The target is vitelline membrane outer layer protein 1 homolog from Myida, possibly just one domain of it. The site combines an exposed strand, neighboring loops rich in charged residues and prolines, and a hydrophobic helix near the N-terminus.

Target sequence: MLLRYFAYVVSLTLILTCNAQTDARRVTETLRVANGGQYGSWTTDEFCPPHQFAVGYDMKIEPYQGITGDDTTLNAIALVCSDIERQHFGEKAVTSGQGPFGDWKGRVTCNQPIGSAAFLSAFDLEVEGPQGRLDDTAAGWVKFKCTQMDDGSVQDLVKDPGHNTGSWGGWSSFCPRGSAICGLQTRIEPNQGNGDDTALNDVIFYCCALDEGGSVVGK

The starting design is an 87-residue minibinder: MYEYKRDGNVIYLDIDVPNPDRPDGRDDVVAAYIELDDDGEVVRLRPWVEDDDGNYKQRGFSPARRARIAAAILEVLPKVKAEIAAQ

The predicted pose of the binder on its target:
Amino acid sequence: MLLRYFAYVVSLTLILTCNAQTDARRVTETLRVANGGQYGSWTTDEFCPPHQFAVGYDMKIEPYQGITGDDTTLNAIALVCSDIERQHFGEKAVTSGQGPFGDWKGRVTCNQPIGSAAFLSAFDLEVEGPQGRLDDTAAGWVKFKCTQMDDGSVQDLVKDPGHNTGSWGGWSSFCPRGSAICGLQTRIEPNQGNGDDTALNDVIFYCCALDEGGSVVGK
Amino acid sequence: MYEYKRDGNVIYLDIDVPNPDRPDGRDDVVAAYIELDDDGEVVRLRPWVEDDDGNYKQRGFSPARRARIAAAILEVLPKVKAEIAAQ
Repeated sequence: MLLRYFAYVVSLTLILTCNAQTDARRVTETLRVANGGQYGSWTTDEFCPPHQFAVGYDMKIEPYQGITGDDTTLNAIALVCSDIERQHFGEKAVTSGQGPFGDWKGRVTCNQPIGSAAFLSAFDLEVEGPQGRLDDTAAGWVKFKCTQMDDGSVQDLVKDPGHNTGSWGGWSSFCPRGSAICGLQTRIEPNQGNGDDTALNDVIFYCCALDEGGSVVGK
Repeated sequence: MYEYKRDGNVIYLDIDVPNPDRPDGRDDVVAAYIELDDDGEVVRLRPWVEDDDGNYKQRGFSPARRARIAAAILEVLPKVKAEIAAQ
């Protein structure tokens, strides 16, 4: 009895210690854009599960409240995760810190023909309005590029292609060859208590190596 | 209540975990990534918790919440391993 209890306690303690460890992905690059806002605080970094990468995204969008009627406020971004073998395609999405307002627009995913994998590999950020408007400089929209892993071809992945109410800052660099977007971290300006909306001002995307060392997932 | 899918030495486990700290009385909806070694022992256990919008987060949880989730996973894991071995 005592030996069985001790063995159980040791096993539980070891697993809890493993849960307390930082879940390190092999990050190959951090993607940034030049037009991200400098206000607010960086929230937690969040990653797809091991061996999974972003195959798509979703956005939480607060519709226009501005004078033009077309301005939007980006409140959150979610990455739609999948593995290279597509056994877990789109089962879960991960998100970082978010603003409290708006509605999720619906997922969009890279085109992935049978036998081919495509992952998010670069992004661009739309910032609403010119400097000096009554609206702040929060992000309004995001878009990505998909890279096909078998031939390196690149395609844009855009939700609602007719949307273009602000200024796009220009594409980030691409994830290095042999890597893809696997995580994100958002910069959120908290509600100031005066009726102003909380806003997503900036975002970082992390690239992870596709071959993250010898996986313990055997064949 | 749980469901799982095996992929080699990895178990993807979906499990509902009671959380007494939730004001709405709902369970935490958890997706866990569990790696086993060749002897079937756990070498990695990573939980993600579903938010109100159906998206998942790994960070920002109290140690008590993490412990409850880990305990719930470890409670069902022997049954999951036995079911896999019987296939």

All structures and binding outcomes here are computed predictions, not measurements.

At the start, binder Y56 in strand 5 pairs its backbone with target A93 and T95, while binder W48 and Y33 rest against target P49 and P50. Each variant is compared with the parent, meaning the best design so far. Mutations are always in the binder, and target residues are labelled as such.

D7K is computed to be strongly favorable. In strand 1, D7 puts a negative charge near target D83. Lysine replaces that likely repulsion with salt bridges to target D83 and E85 and also lies against target Q87. This apparently outweighs a lost salt bridge between binder R46 and target D23, and D7K is carried forward.

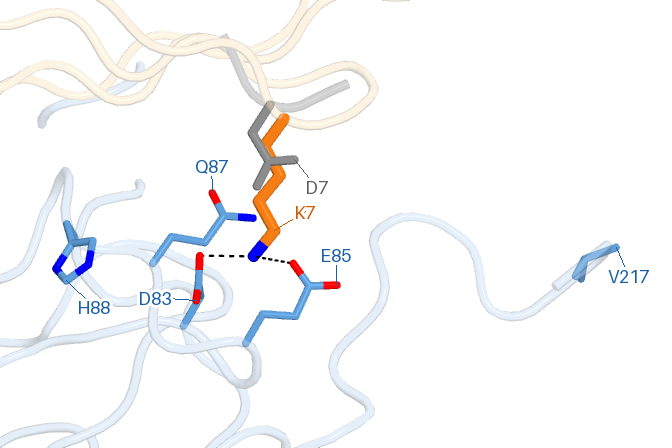
D7K near target D83, E85 and Q87, with the old side chain gray, the new one orange and target residues blue. In every panel, a dashed line is a polar contact in that particular model; some don't hold up in repeat predictions, and the text doesn't count them.

D14S/L74V is expected to be a much weaker binder. In the parent, D14 in strand 2 forms a salt bridge with target K92, and L74 in helix 1 touches target I15. The variant has no reliable placement on the target. Either the lost charge or the shorter hydrophobic side chain could be responsible.

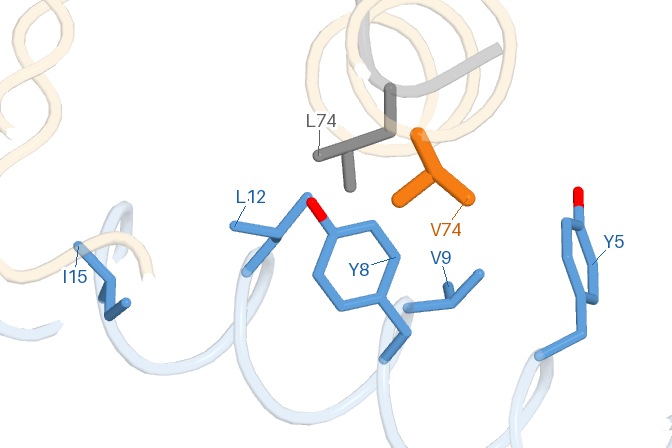
L74V beside target Y8, L12 and I15.

With D53P, the modelled interface deteriorates sharply. The loop residue D53 lies against target W104 and hydrogen-bonds to it. Proline lacks the carboxylate and restricts the backbone, either of which might explain why no convincing complex emerges.

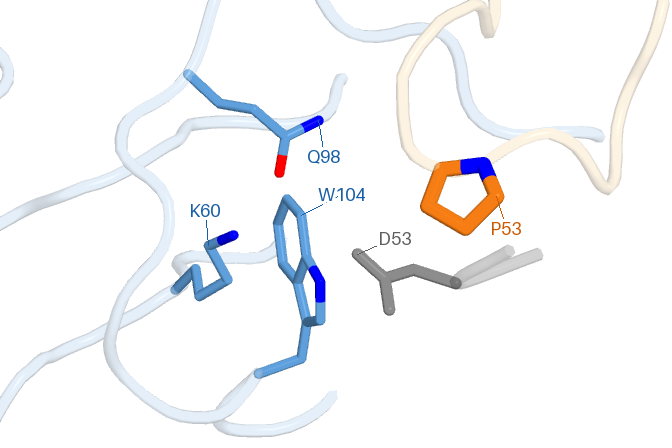
D53P laid onto the parent's pose, near target K60, Q98 and W104.

Y33H is computed to be very unfavorable. Y33 in strand 3 sits against target P50 and H51, whereas the variant docks differently, with histidine contacting target E128 through Q131. The smaller, more polar ring seems unable to hold the original arrangement, and its new hydrogen bonds do not appear to compensate.

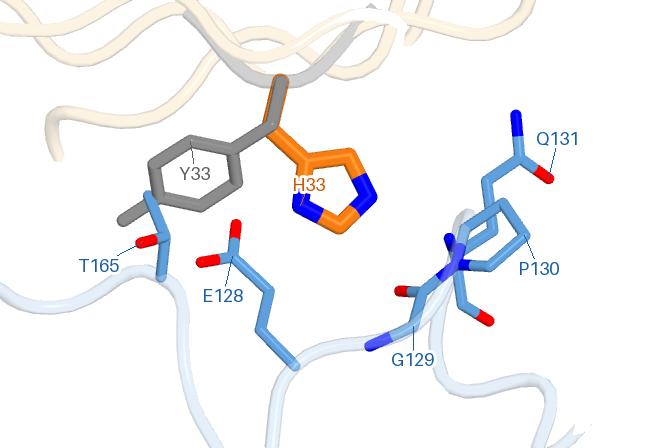
Y33H near target E128, G129, P130 and Q131, with the parent laid onto the new pose.

For E41P, the expectation is a far weaker binder. Neither residue at this loop position makes a steady target contact, yet the binder shifts. W48 gains contact with target P50, while K57 loses its interactions with target T95 and S96. Proline may act indirectly by reshaping the loop.

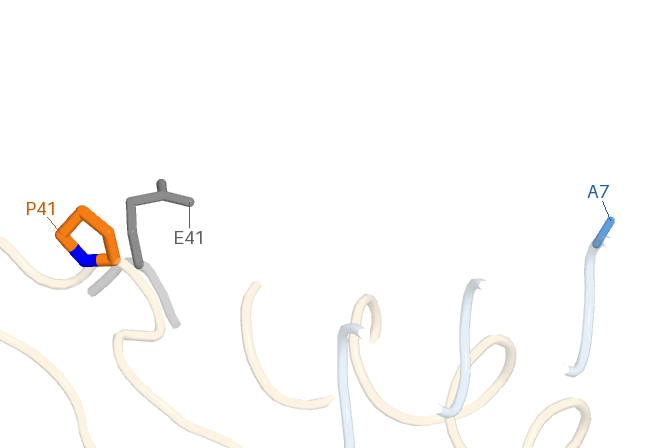
E41P, shown with target A7.

K7R is computed to be unfavorable. Arginine keeps the salt bridges to target D83 and E85 but loses the contact with target Q87. Gains elsewhere, including a hydrogen bond from Y33 to target H51, do not rescue it, so side-chain shape may matter along with charge.

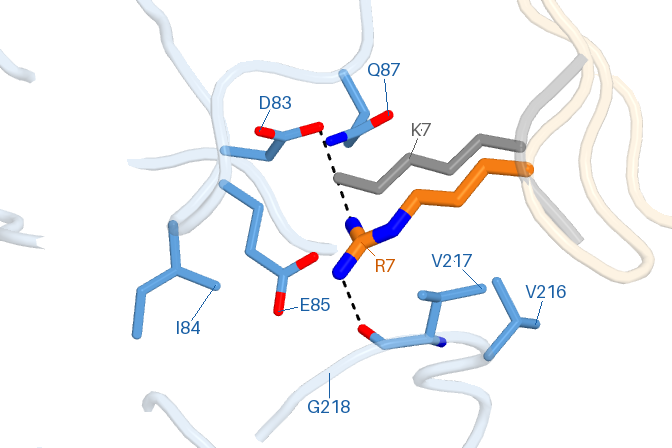
K7R among target D83, E85 and Q87.

The modelled interface deteriorates markedly with K7I/Q58M. Isoleucine gives up the salt bridges and only grazes target D83 and G218. At loop position 58, methionine preserves the backbone hydrogen bond to target E46. The lost positive charge is the likelier cause, though the pair does not isolate it.

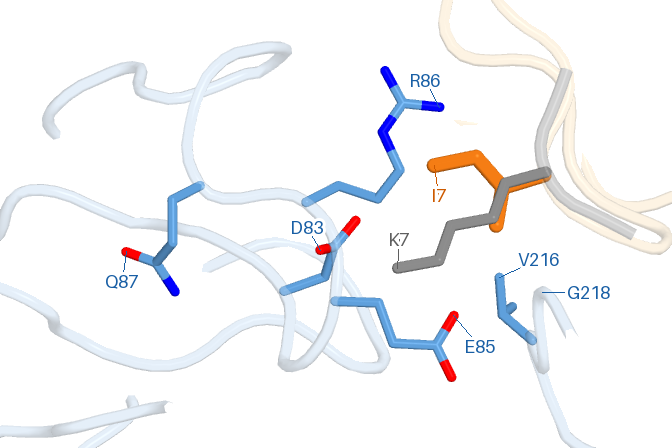
K7I near target D83, E85 and G218.

Y33L is expected to give a much weaker binder, and it cannot be docked with confidence. Leucine is hydrophobic but lacks the flat face that tyrosine offers target P50 and H51. Aromatic rings stack well on proline, which may be why a branched side chain is a poor substitute.

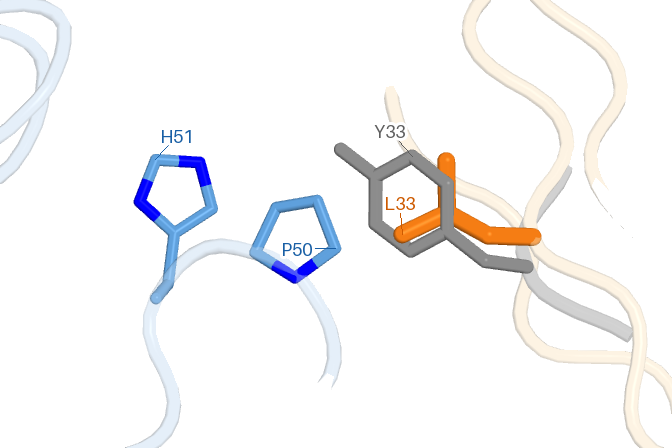
Y33L next to target P50 and H51.

E3V is computed to be strongly unfavorable. E3 in strand 1 reaches target F89, while the shorter valine makes no consistent contact. Binder R46 regains its salt bridge to target D23, so the contacts do not readily explain a penalty this large.

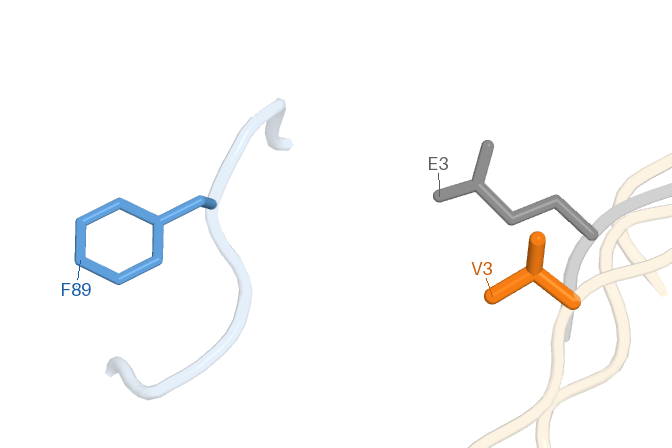
E3V, shown with target F89.

With D14S/Y33L, the modelled interface deteriorates severely and no dependable pose remains. The pair removes both the charge facing target K92 and the ring against target P50 and H51. Since Y33L alone is already very damaging, this says little about D14S.

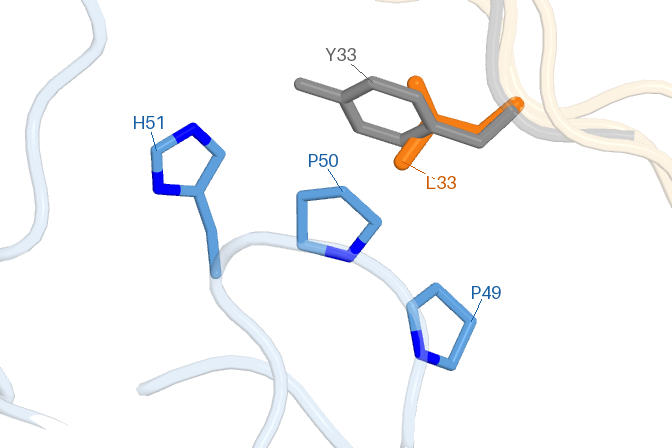
Y33L laid onto the parent's pose, beside target P49, P50 and H51.

K7R/K57M is expected to be a far weaker binder. Here arginine retains the contacts with target D83, E85 and Q87. In strand 5, methionine still lies against target E46 and T95 but loses lysine's hydrogen bonds to the backbone of target T95 and S96. The drop exceeds that of K7R alone, suggesting that the amino group of K57 contributes.

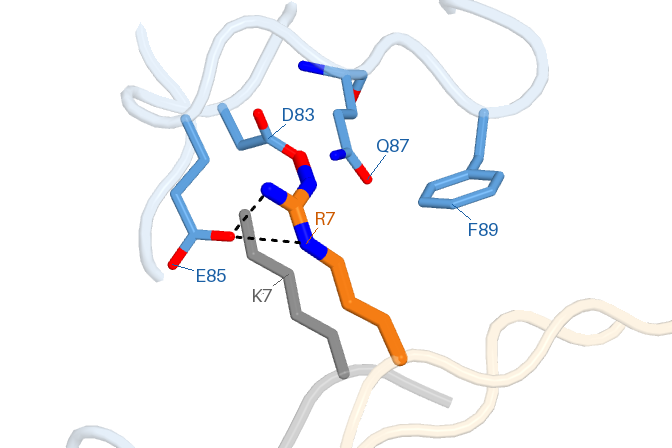
K7R with target D83, E85, Q87 and F89.

The pair L45F/L74S is computed to be highly unfavorable, leaving the binder's placement uncertain. Both leucines, in strand 4 and helix 1, contact target I15 in the parent. Enlarging one while making the other small and polar plausibly spoils the fit against the hydrophobic helix.

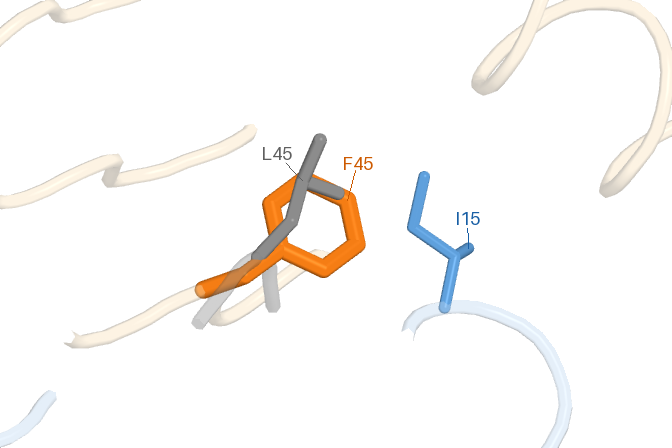
L45F laid onto the parent's pose, near target I15.

Y33F is expected to be a weaker binder. Phenylalanine keeps the contacts with target P50 and H51 and costs less than histidine or leucine, consistent with a preference for a six-membered aromatic ring. The hydroxyl seems to help too, although the parent's contacts do not show how.

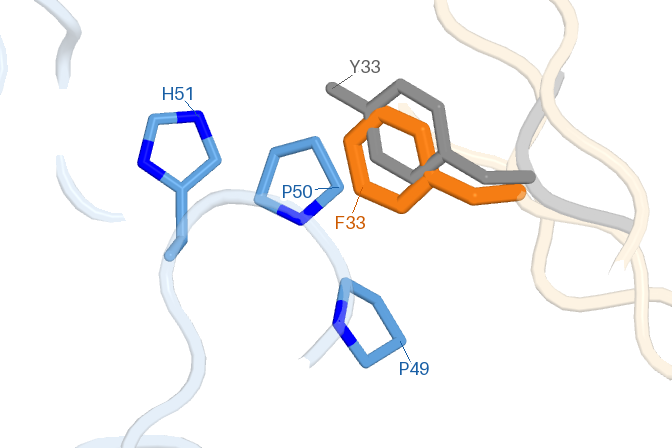
Y33F beside target P49, P50 and H51.

With L45F alone, the modelled interface deteriorates. Phenylalanine loses leucine's contact with target I15 and merely brushes target C18, so the extra bulk apparently fits poorly. The loss is smaller than for L45F/L74S, implying that L74S adds a cost in that pair.

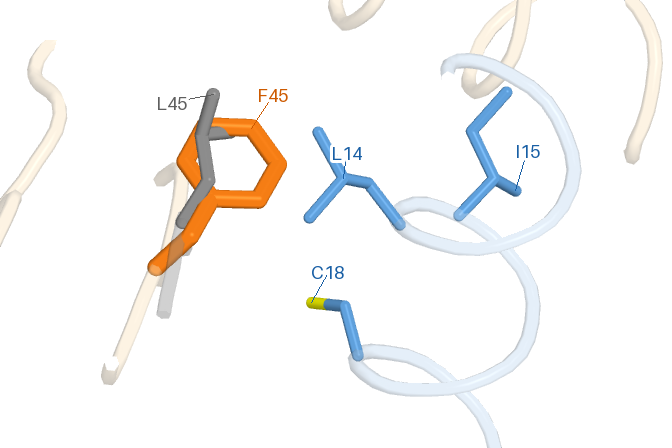
L45F near target L14, I15 and C18.

R46T is computed to be favorable. In strand 4, arginine only skims target Q21, and threonine makes similarly marginal contact with target N19 and D23. These contacts do not explain the gain, though a compact, beta-branched residue may suit the strand. The parent now carries D7K/R46T.

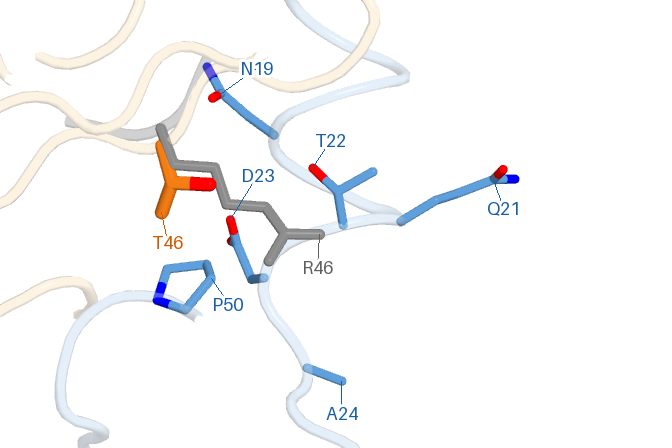
R46T among target N19, Q21 and D23.

N55S/R59K is expected to be a much weaker binder, with no trustworthy bound pose. In the parent, N55 in strand 5 touches target T95, and the loop residue R59 lies along target T44, D45 and E46, forming a salt bridge with that aspartate. Both side chains get shorter, and this variant cannot separate their effects.

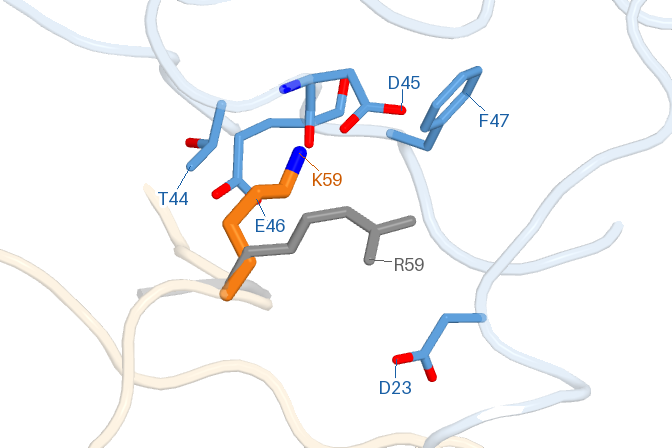
R59K laid onto the parent's pose, by target T44, D45 and E46.

With Y12A/R59K, the modelled interface improves. In strand 2, tyrosine has only glancing contact with target P50 and Q52, while alanine sits against target F89. K59 touches less of the target than arginine but keeps the salt bridge to target D45 and the backbone hydrogen bond to target E46.

Elsewhere, binder K7, V10 and L45 gain contacts with target H88, F89 and L16, respectively. K7 loses its salt bridge to target D83, and K57 its hydrogen bonds to the target backbone. Removing the bulky ring may let the sheet settle closer, but neither mutation can be credited alone. Both are carried forward, and the tolerance of K59 here casts suspicion on N55S in the previous pair.

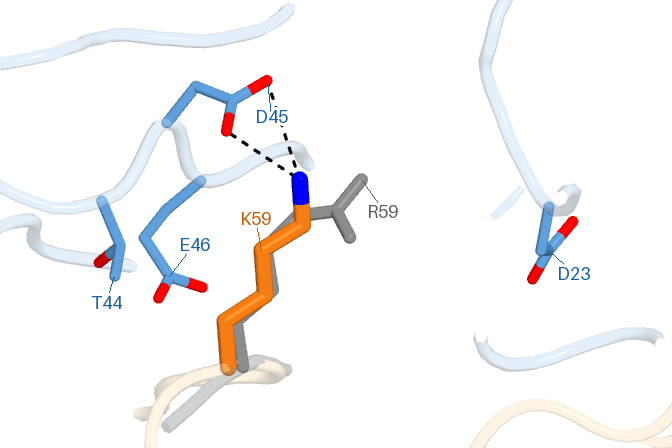
R59K alongside target T44, D45 and E46.

K57L is computed to be unfavorable. In this parent, K57 hydrogen-bonds to target T44 and forms a salt bridge with target E46. Leucine still nestles against target E46 and T95 but makes neither polar interaction. Contacts appear elsewhere with target C48 and P50, while binder L45 loses target L16. As with methionine, a nonpolar side chain seems to do only part of lysine's job.

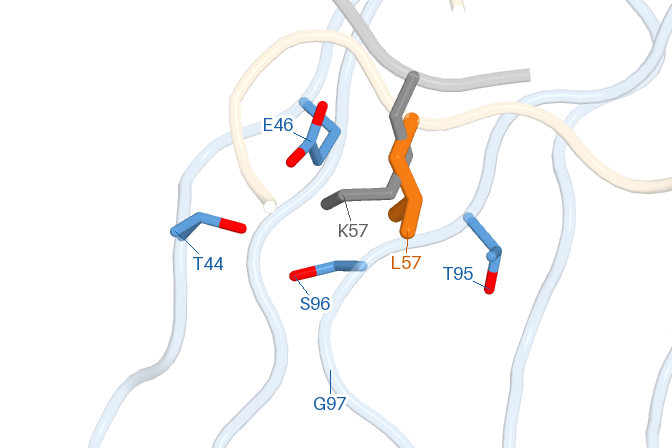
K57L near target T44, E46 and T95.

The best design overall is D7K/Y12A/R46T/R59K, which has a confidently modelled interface and is expected to be a much stronger binder than the start: MYEYKRKGNVIALDIDVPNPDRPDGRDDVVAAYIELDDDGEVVRLTPWVEDDDGNYKQKGFSPARRARIAAAILEVLPKVKAEIAAQ

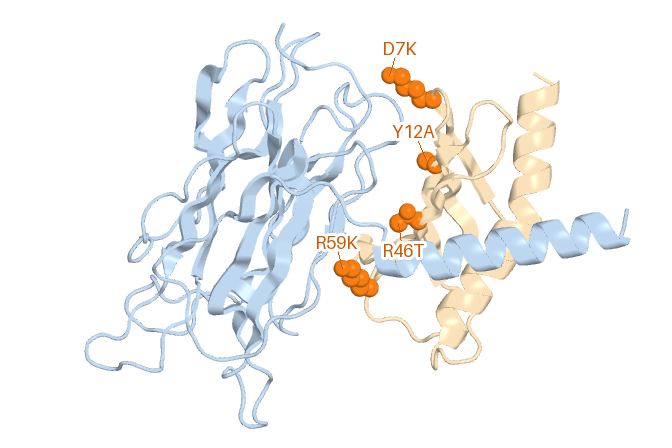
The final complex, with the target pale blue, the binder pale orange and the side chains of D7K, Y12A, R46T and R59K as orange spheres.

Against this target, the predictions favor a binder that pairs strand 5 with target A93 and T95 and surrounds that pairing with complementary charges. Lysine is preferred at binder position 7, facing the acidic loop around target E85, and at 57, facing target T44 and E46. A positive residue at 59 meets target D45. Binder D14 meets target K92 and N55 lies on the target strand, though neither is tested alone.

They also favor tyrosine at 33, which joins binder W48 against the target's P49/P50 loop, aspartate at 53 for target W104, and leucines at 45 and 74 against the hydrophobic helix. Glutamate is preferred over valine at 3 and threonine over arginine at 46. Alanine at 12 fits by target F89, at least in combination with K59.

The changes to avoid, on these predictions, are a negative charge at 7, nonpolar replacements for the lysines at 7 and 57, loss of the tyrosine at 33, extra bulk at 45, a small polar residue at 74, and proline in the loops at 41 or 53.